The target was RutF, an NADH-FMN oxidoreductase of the flavin reductase (DIM6/NTAB) family, from Streptomonospora nanhaiensis. Its site was a largely hydrophobic surface of strands and adjoining loops, with several aspartates along one side.

Target sequence: MPAEVVDSVRMRLIMGRFANGVAVVTSVDRSGRPQGFTSNAIASVSVEPPLLLVCVGRQARTLGAITASKAFAVNLLAAGGEELSRRFAGTGEDKFRGVRHRPSDRASGAPVLYADSVATVECVAVDFLDVADHVLVIGAPQAGAVYDRPALVYLQREYGSWRPGPPRAPRP

The starting design was a helical minibinder of 68 residues: MRRRVTREELEEVKALRRAMRALPPGSPERERLKRQLYAIQIATLFQLAKNGASVEDLRESAEALRRA

Predicted complex (target, then binder):
């Protein structure tokens, strides 16, 4: 069957079928105030050396914090983090009110959301690549943790959760 | 799999930028094309990263996209 033409409306419908994890990218500004924003624009760049990237809007306060401290953390949210996700996606001033976090020892005090994450990675920012209205920040992981929790998932503009099943034997 | 932006991708970005700039400043259609132009540039770099592009490959491709 021939493929249909993909316009912008159809592309949005297609991409809405791609389930994503949800992250909060965190840093600390020059005055020591925590900053953060919700993202699903995270990718591995290299395994050796280990490098990842995060995509940050040029006007985001968190970019200013990352630029000043040269550090950030990526906090992959656990199930139940819908409100946290919405809060960090907004523009409010008290994003961290009531949020359990610790300053990173290895990433210049970047907030680590240990209570709300399935995994955290604490990074030094090693490069900044301008693209359109965003900056791709390349990070070198310094420390990380994983937690046995179900993941927060975003699919078709809805939040859900997923927990992997037990490991299965490889198929022949 | 490609680890740098291709000439075809650069020509697509150039054409989209030209089409956007041909529209009146502030028009809804120009803003829509601008958002598409930004999205394709960012998506291209993410795909290159997923393909195993080095940081240098990503830097060179980002510069080429900006200049296209």
């Amino acid at each position: 069957m021939p493929a249909e033409v993909v316009d912008s409306v159809r592309m949005r419908l297609i991409m809405g079928r791609f389930a994503n994890g949800v992250a909060v990218v965190t840093s600390v500004d020059r005055s020591g105030r925590p900053q953060g924003f919700t993202s699903n624009a995270i990718a591995s760049v290299s395994v050796e050396p280990p490098l990842l990237l995060v995509c940050v809007g040029r006007q985001a306060r968190t970019l200013g914090a990352i630029t000043a401290s040269k550090a950030f953390a990526v906090n992959l949210l656990a199930a139940g983090g819908e409100e946290l996700s919405r809060r960090f996606a907004g523009t409010g001033e008290d994003k961290f009110r009531g949020v359990r976090h610790r300053p990173s020892d290895r990433a210049s005090g970047a907030p680590v959301l240990y209570a709300d994450s399935v995994a955290t990675v604490e990074c030094v920012a090693v490069d900044f690549l301008d693209v359109a209205d965003h900056v791709l920040v390349i990070g070198a992981p310094q420390a990380g943790a994983v937690y046995d929790r179900p993941a927060l998932v975003y699919l078709q503009r809805e939040y859900g959760s997923w927990r992997p099943g037990p490991p299965r034997a490889p198929r022949p | 799999m490609r680890r740098r932006v291709t000439r075809e991708e650069l020509e697509e970005v150039k054409a989209l930028r030209r089409a956007m700039r041909a529209l009146p400043p502030g028009s809804p259609e120009r803003e829509r094309l601008k958002r598409q132009l930004y999205a394709i540039q960012i998506a291209t770099l993410f795909q290159l990263a997923k393909n195993g592009a080095s940081v240098e490959d990503l830097r060179e491709s980002a510069e080429a996209l900006r200049r296209a």

All structures and binding effects described here were computed, and none was measured.

The first mutant was F46W, in the binder's second helix, where Phe46 lay against target Ala41, Ile42, Ala43, Leu53 and Cys55. The prediction was that if the binder took on this change, its engagement with the target would be impaired. The mutant could not be placed reliably, perhaps because the larger indole ring fitted poorly where a phenyl ring had sat. Phe46 stayed.

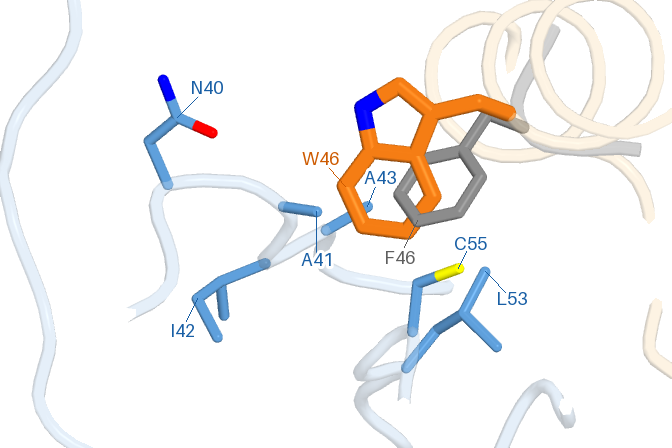
F46W is shown with the old side chain in gray, the new one in orange, and target residues including Ala41, Ile42, Ala43, Leu53 and Cys55 in blue. Only one of the repeated predictions is pictured each time, with dashes for its possible hydrogen bonds; only those that persist from model to model count as bonds in the text.

Y38L, earlier in the same helix, replaced a tyrosine that rested on the target's loop residues Ala132 and Asp133. For this binder, the change was predicted to hinder binding severely. No dependable complex emerged, and it was dropped. A purely hydrocarbon side chain may have been a poor partner for this acidic loop.

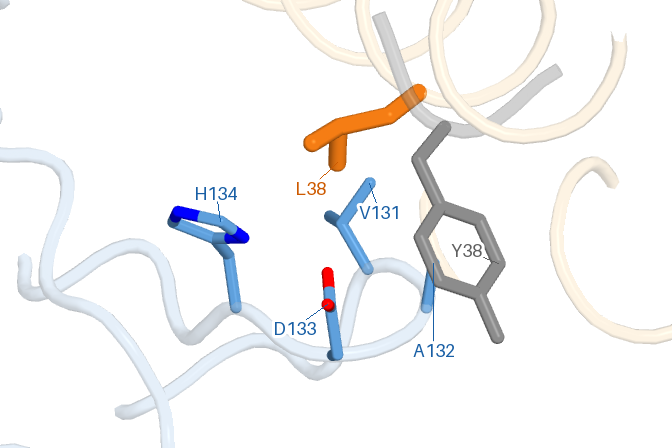
Y38L is shown beside target Val131, Ala132, Asp133 and His134.

The binder was next altered by I42P and R66E. Its Ile42 touched target Val131 and His134, while Arg66, in the third helix, only grazed target Asp130. Its modelled grip was greatly loosened, with no trustworthy binding mode, and neither change was kept. Proline probably disturbed the second helix, and glutamate may have repelled Asp130, but their effects could not be separated.

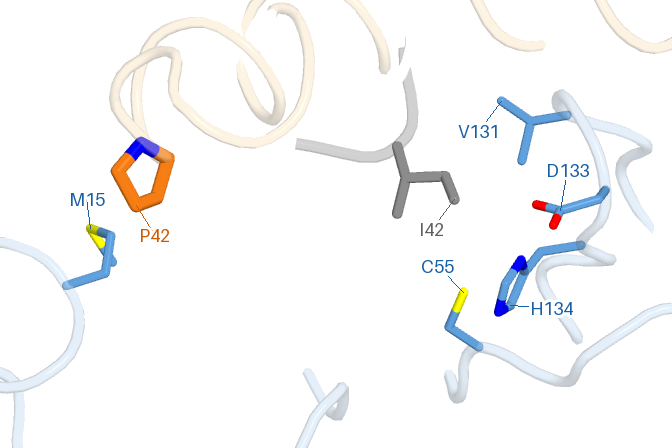
I42P is laid onto the earlier design's pose, near target Val131 and His134.

Another mutant paired I42V with V55M. Binder Ile42 met target Val131 and His134, and Val55, in the third helix, met target Asp127 and Ile138. For the complex, this variant was computed to be strongly affinity-reducing. Its position on the target was uncertain, and it was set aside. Shortening one side chain might have left a gap, or lengthening the other might have caused crowding.

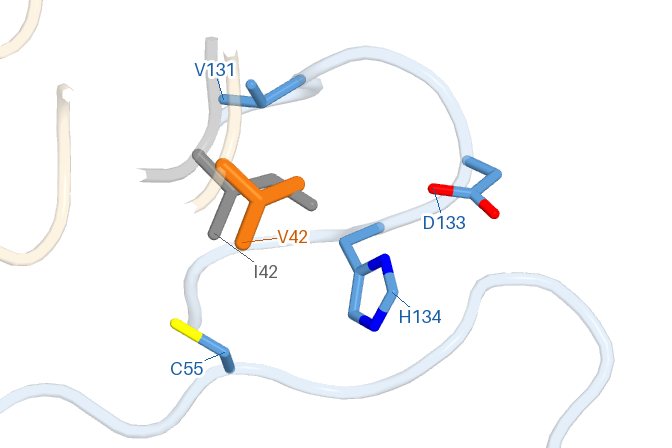
I42V is shown with target Cys55, Val131, Asp133 and His134.

I42D, made alone, put a carboxylate where the binder's isoleucine had covered target Val131 and His134. Under this change, predicted binding was far worse, and it was discarded. There was no reliable structure to inspect, but burying a charge against valine, close to target Asp133, would probably have been costly.

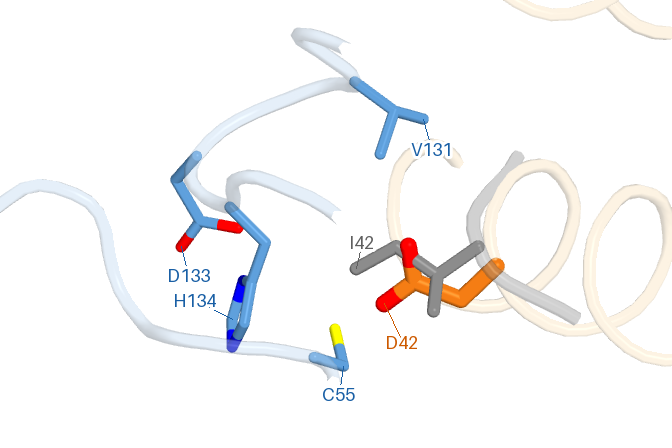
I42D is overlaid on the earlier design's pose beside target Val131, Asp133 and His134.

R59D reversed a charge in the third helix, where Arg59 formed a salt bridge with target Asp127 and leaned on target Leu129. Put simply, the change was expected to make the binder stick much less tightly. No clear bound arrangement was found. Aspartate likely turned attraction into repulsion and was too short to cover the leucine, so Arg59 was retained.

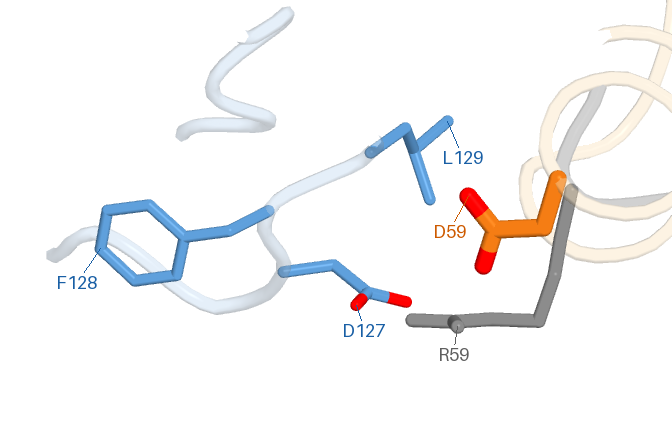
R59D is laid onto the earlier design's pose next to target Asp127, Phe128 and Leu129.

Y38D and I42V were then combined, one helical turn apart. Binder Tyr38 had contacted target Ala132 and Asp133, and binder Ile42 target Val131 and His134. If the binder took on both, its engagement was predicted to be enhanced, and this mutant became the working design.

Asp38 and Val42 kept the same partners, and binder Gln41 gained a contact with target Ala132. The smaller side chains may have let the helix settle closer to the loop, although neither change could be credited alone. Asp38 also sat near the like charge of target Asp133, so the contacts did not fully explain the gain. The contrast with the earlier I42V pair suggested that either V55M had been harmful or Val42 depended on Asp38.

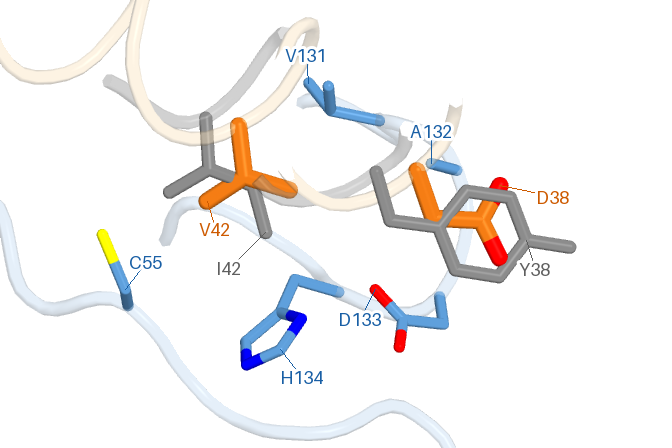
Y38D and I42V are shown with target Val131, Ala132, Asp133 and His134.

L58M changed a third-helix leucine that, in the working design, only brushed target Val45, Leu53 and Leu129. For this binder, the change hindered predicted binding and was not kept. Methionine made fuller contact with target Val45 and Leu53, so the contacts alone did not account for the loss.

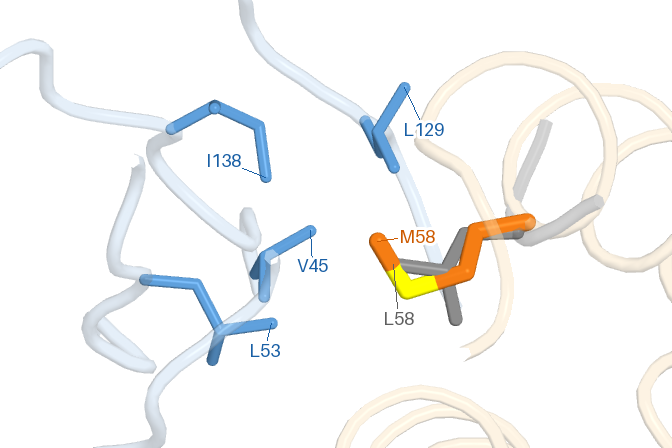
L58M is shown among target Val45, Leu53, Leu129 and Ile138.

The binder was then altered by D38E, which added a methylene to the aspartate lying against target Ala132 and Asp133. Its computed grip was sharply loosened, and no credible complex remained. The longer side chain may have pushed its charge closer to Asp133; acidity alone was evidently not what suited this position. Asp38 stayed.

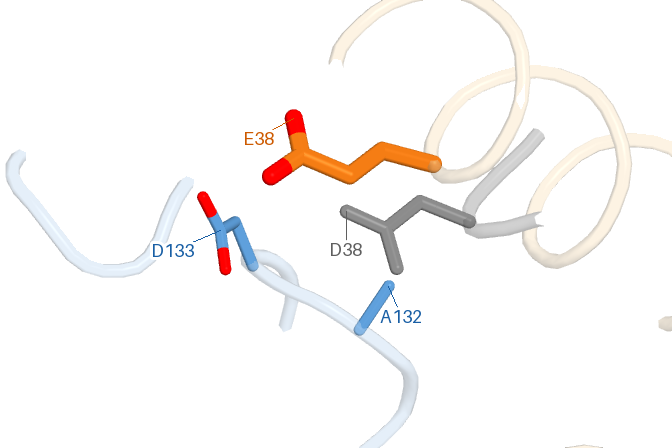
D38E is shown next to target Ala132 and Asp133.

L58F placed an aromatic ring where binder Leu58 lightly touched target Val45, Leu53 and Leu129. In the modelled complex, this was a strongly affinity-reducing change, and it was rejected. The binder had no well-defined placement, possibly because the rigid ring needed more room than the target's strands left it.

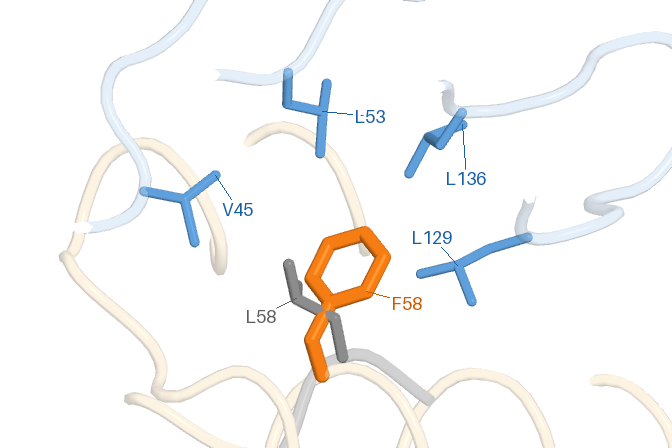
L58F is superimposed on the earlier design's pose with target Val45, Leu53, Leu129 and Leu136.

L45M exchanged the second-helix leucine that sat against target Val131 and Leu136. Under this change, predicted binding was better, and Met45 entered the working design. It kept both partners, while contacts were lost between binder Val42 and target Val131, binder Phe46 and target Leu53, and binder Val55 and target Ile138. Those losses did not explain an improvement, though removing leucine's forked end may have eased the local fit.

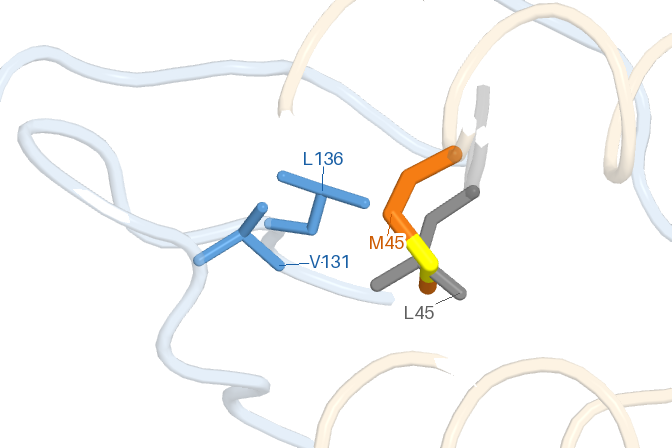
L45M is shown against target Val131 and Leu136.

M45V then shortened that methionine, still in contact with target Val131 and Leu136. Put simply, the binder was predicted to stick more tightly, and Val45 was carried forward. Valine held the same partners, and the contacts just lost by binder Val42, Phe46 and Val55 returned. A compact hydrophobic residue probably covered this spot while letting its neighbors reach the target.

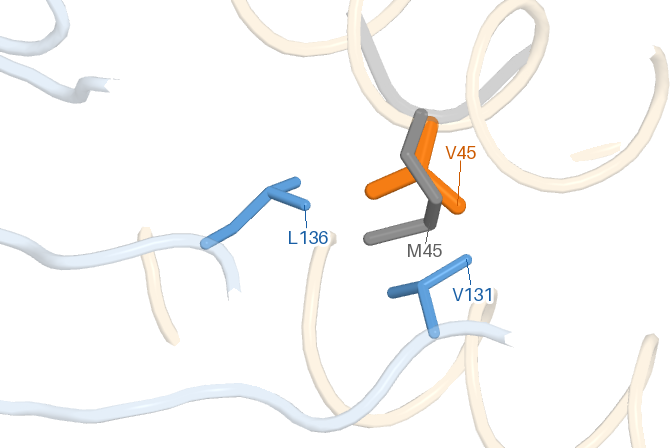
M45V is shown against target Val131 and Leu136.

A49D introduced a charge one turn further along, where binder Ala49 just reached target Ala43, Ser44 and Leu53. If the binder took on this change, its engagement was expected to be badly impaired. No reliable bound structure resulted, and Ala49 stayed. Aspartate probably had too little room there and no positive partner to offset its loss of water.

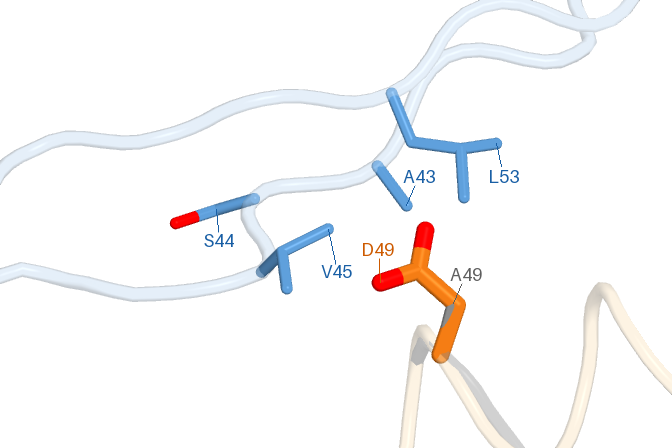
A49D is laid onto the earlier design's pose near target Ala43, Ser44, Val45 and Leu53.

V42Q and R59L came together. Binder Val42 contacted target Val131 and His134, while Arg59 paired with target Asp127 and lay along Leu129. For this binder, the pair greatly hindered computed binding, left its placement unresolved and was dropped. Leucine could not form the salt bridge, and glutamine brought a longer, polar group to a partly hydrophobic contact; either or both could have been responsible.

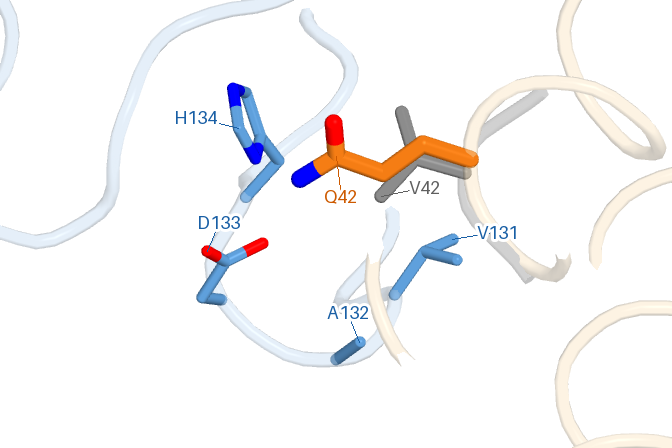
V42Q is overlaid on the earlier design's pose with target Val131, Ala132, Asp133 and His134.

The binder was altered by A62M, at a third-helix alanine that skimmed target Asp130 and Val131. Its predicted grip was greatly loosened. Met62 lay against target Leu129, Asp130 and Val131, and binder Ala49 gained contact with target Leu53, but binder Val45 lost target Leu136 and binder Phe46 lost target Cys55. The added bulk may have tilted the binder away from more valuable contacts. Ala62 was kept.

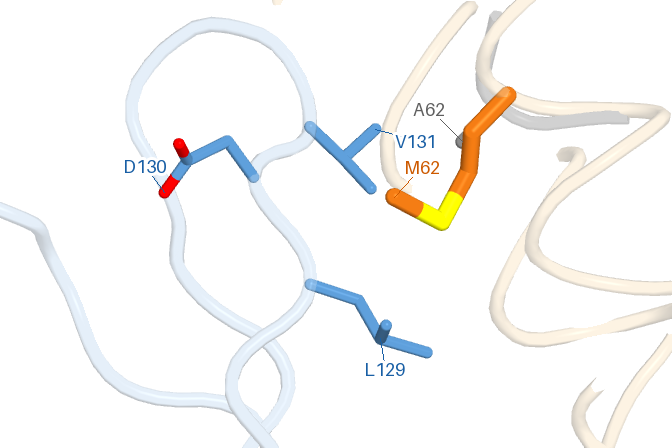
A62M is shown beside target Leu129, Asp130 and Val131.

L58F was tried again, now with valine at binder position 45 and with Leu58 in marginal contact with target Leu53 and Leu129. For the complex, it was computed to be a strongly affinity-reducing change. Once more no dependable arrangement emerged, consistent with a ring too bulky for the space, and it was discarded.

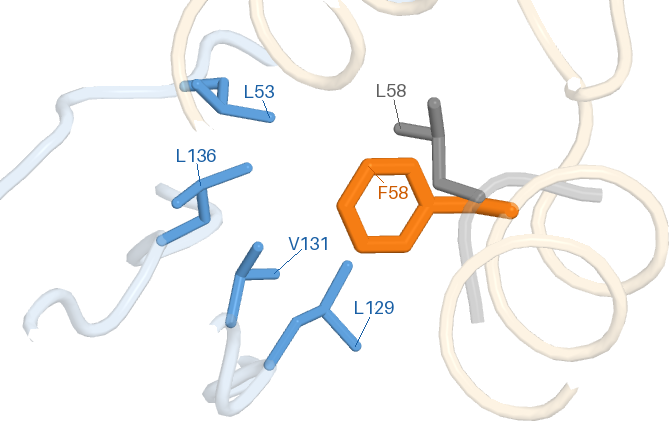
L58F is laid onto the earlier design's pose among target Leu53, Leu129, Val131 and Leu136.

L58M was also revisited, replacing the same leucine at the fringe of target Leu53 and Leu129. Under this change, predicted binding was essentially unaffected, and the working design kept Leu58. Methionine settled against target Leu53, but closer contact again brought no benefit. Its earlier penalty suggested that tolerance for it depended on the surrounding binder residues.

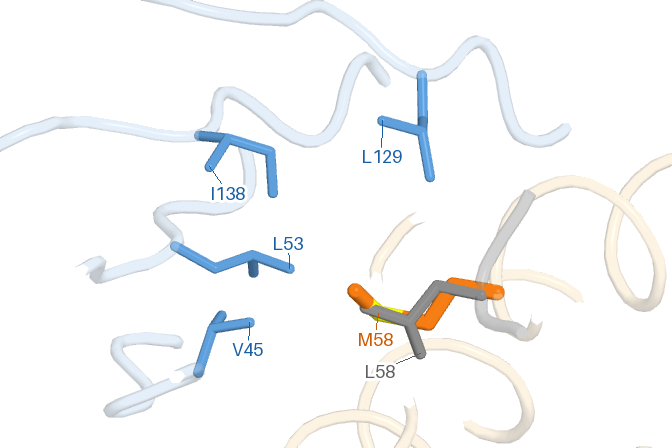
L58M is shown with target Val45, Leu53, Leu129 and Ile138.

M1R changed the binder's first residue, which lay in a loop and had no lasting contact with the target. Put simply, the binder was expected to stick about as before. Arginine found no stable partner either, presumably being too far from the site, and Met1 stayed.

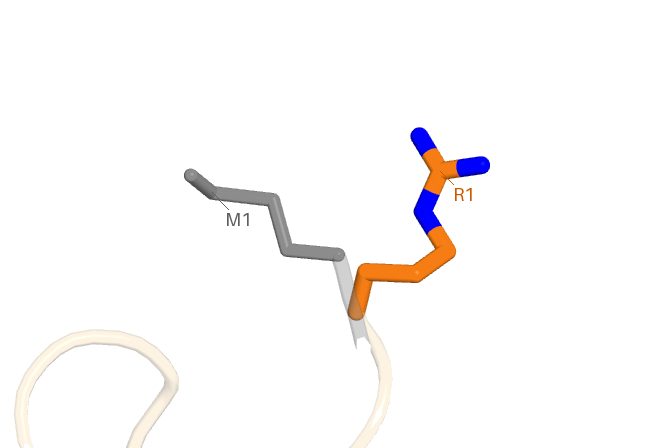
M1R is shown with no target residue close enough to be drawn.

Q41L and V55L put leucines in the second and third helices, where Gln41 touched target Ala132 and Val55 touched target Ile138. If the binder took on both, its engagement was predicted to be severely impaired, and neither was kept. Each leucine retained the old partner, so the contacts offered no explanation. Lost polarity near the loop or extra bulk near the strands might have mattered.

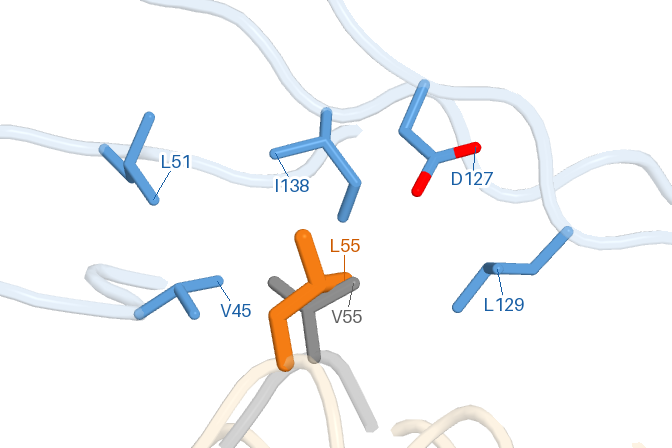
V55L is shown near target Val45, Leu51, Asp127, Leu129 and Ile138.

The best design overall carried Y38D, I42V and L45V, the last reached by way of methionine. Its predicted binding was far better than that of the starting design, and its interface was modelled with confidence.

Final sequence: MRRRVTREELEEVKALRRAMRALPPGSPERERLKRQLDAIQVATVFQLAKNGASVEDLRESAEALRRA

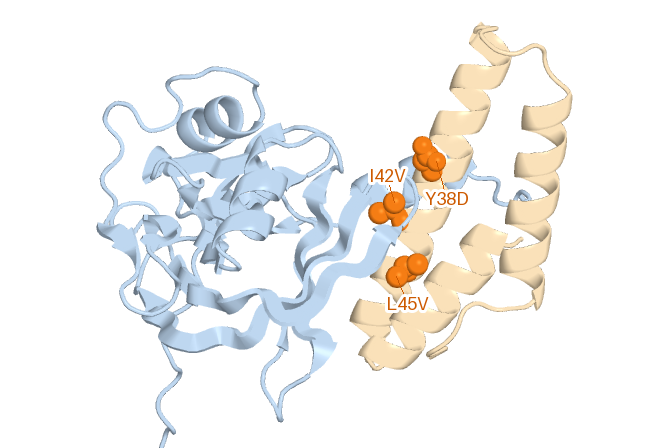
The whole final complex is shown with the target in pale blue, the binder in pale orange and the side chains that differ from the start as orange spheres.

Against this target, the predictions favored a closely fitted hydrophobic face on the binder's second helix. Phe46 covered target Ala41, Ile42, Ala43, Leu53 and Cys55 and was preferred to tryptophan. At binder position 45, facing target Val131 and Leu136, valine surpassed methionine, which surpassed leucine. Binder Val42 and Asp38 were favored as a pair along the target stretch from Val131 to His134. Nearby, binder Gln41 touched target Ala132, and binder Gln36, which was never varied, hydrogen-bonded to target Ser8. On the third helix, the predictions favored a long, positive Arg59 opposite target Asp127, and Val55 against target Ile138, although larger residues at 55 were tested only alongside other changes.

They disfavored aspartate at binder positions 42, 49 and 59, leucine or glutamate at 38, phenylalanine at 58, methionine at 62, and probably proline within the second helix. Enlarging a side chain to strengthen a glancing contact never improved predicted binding; compact residues around the phenylalanine, with the salt bridge intact, fared best.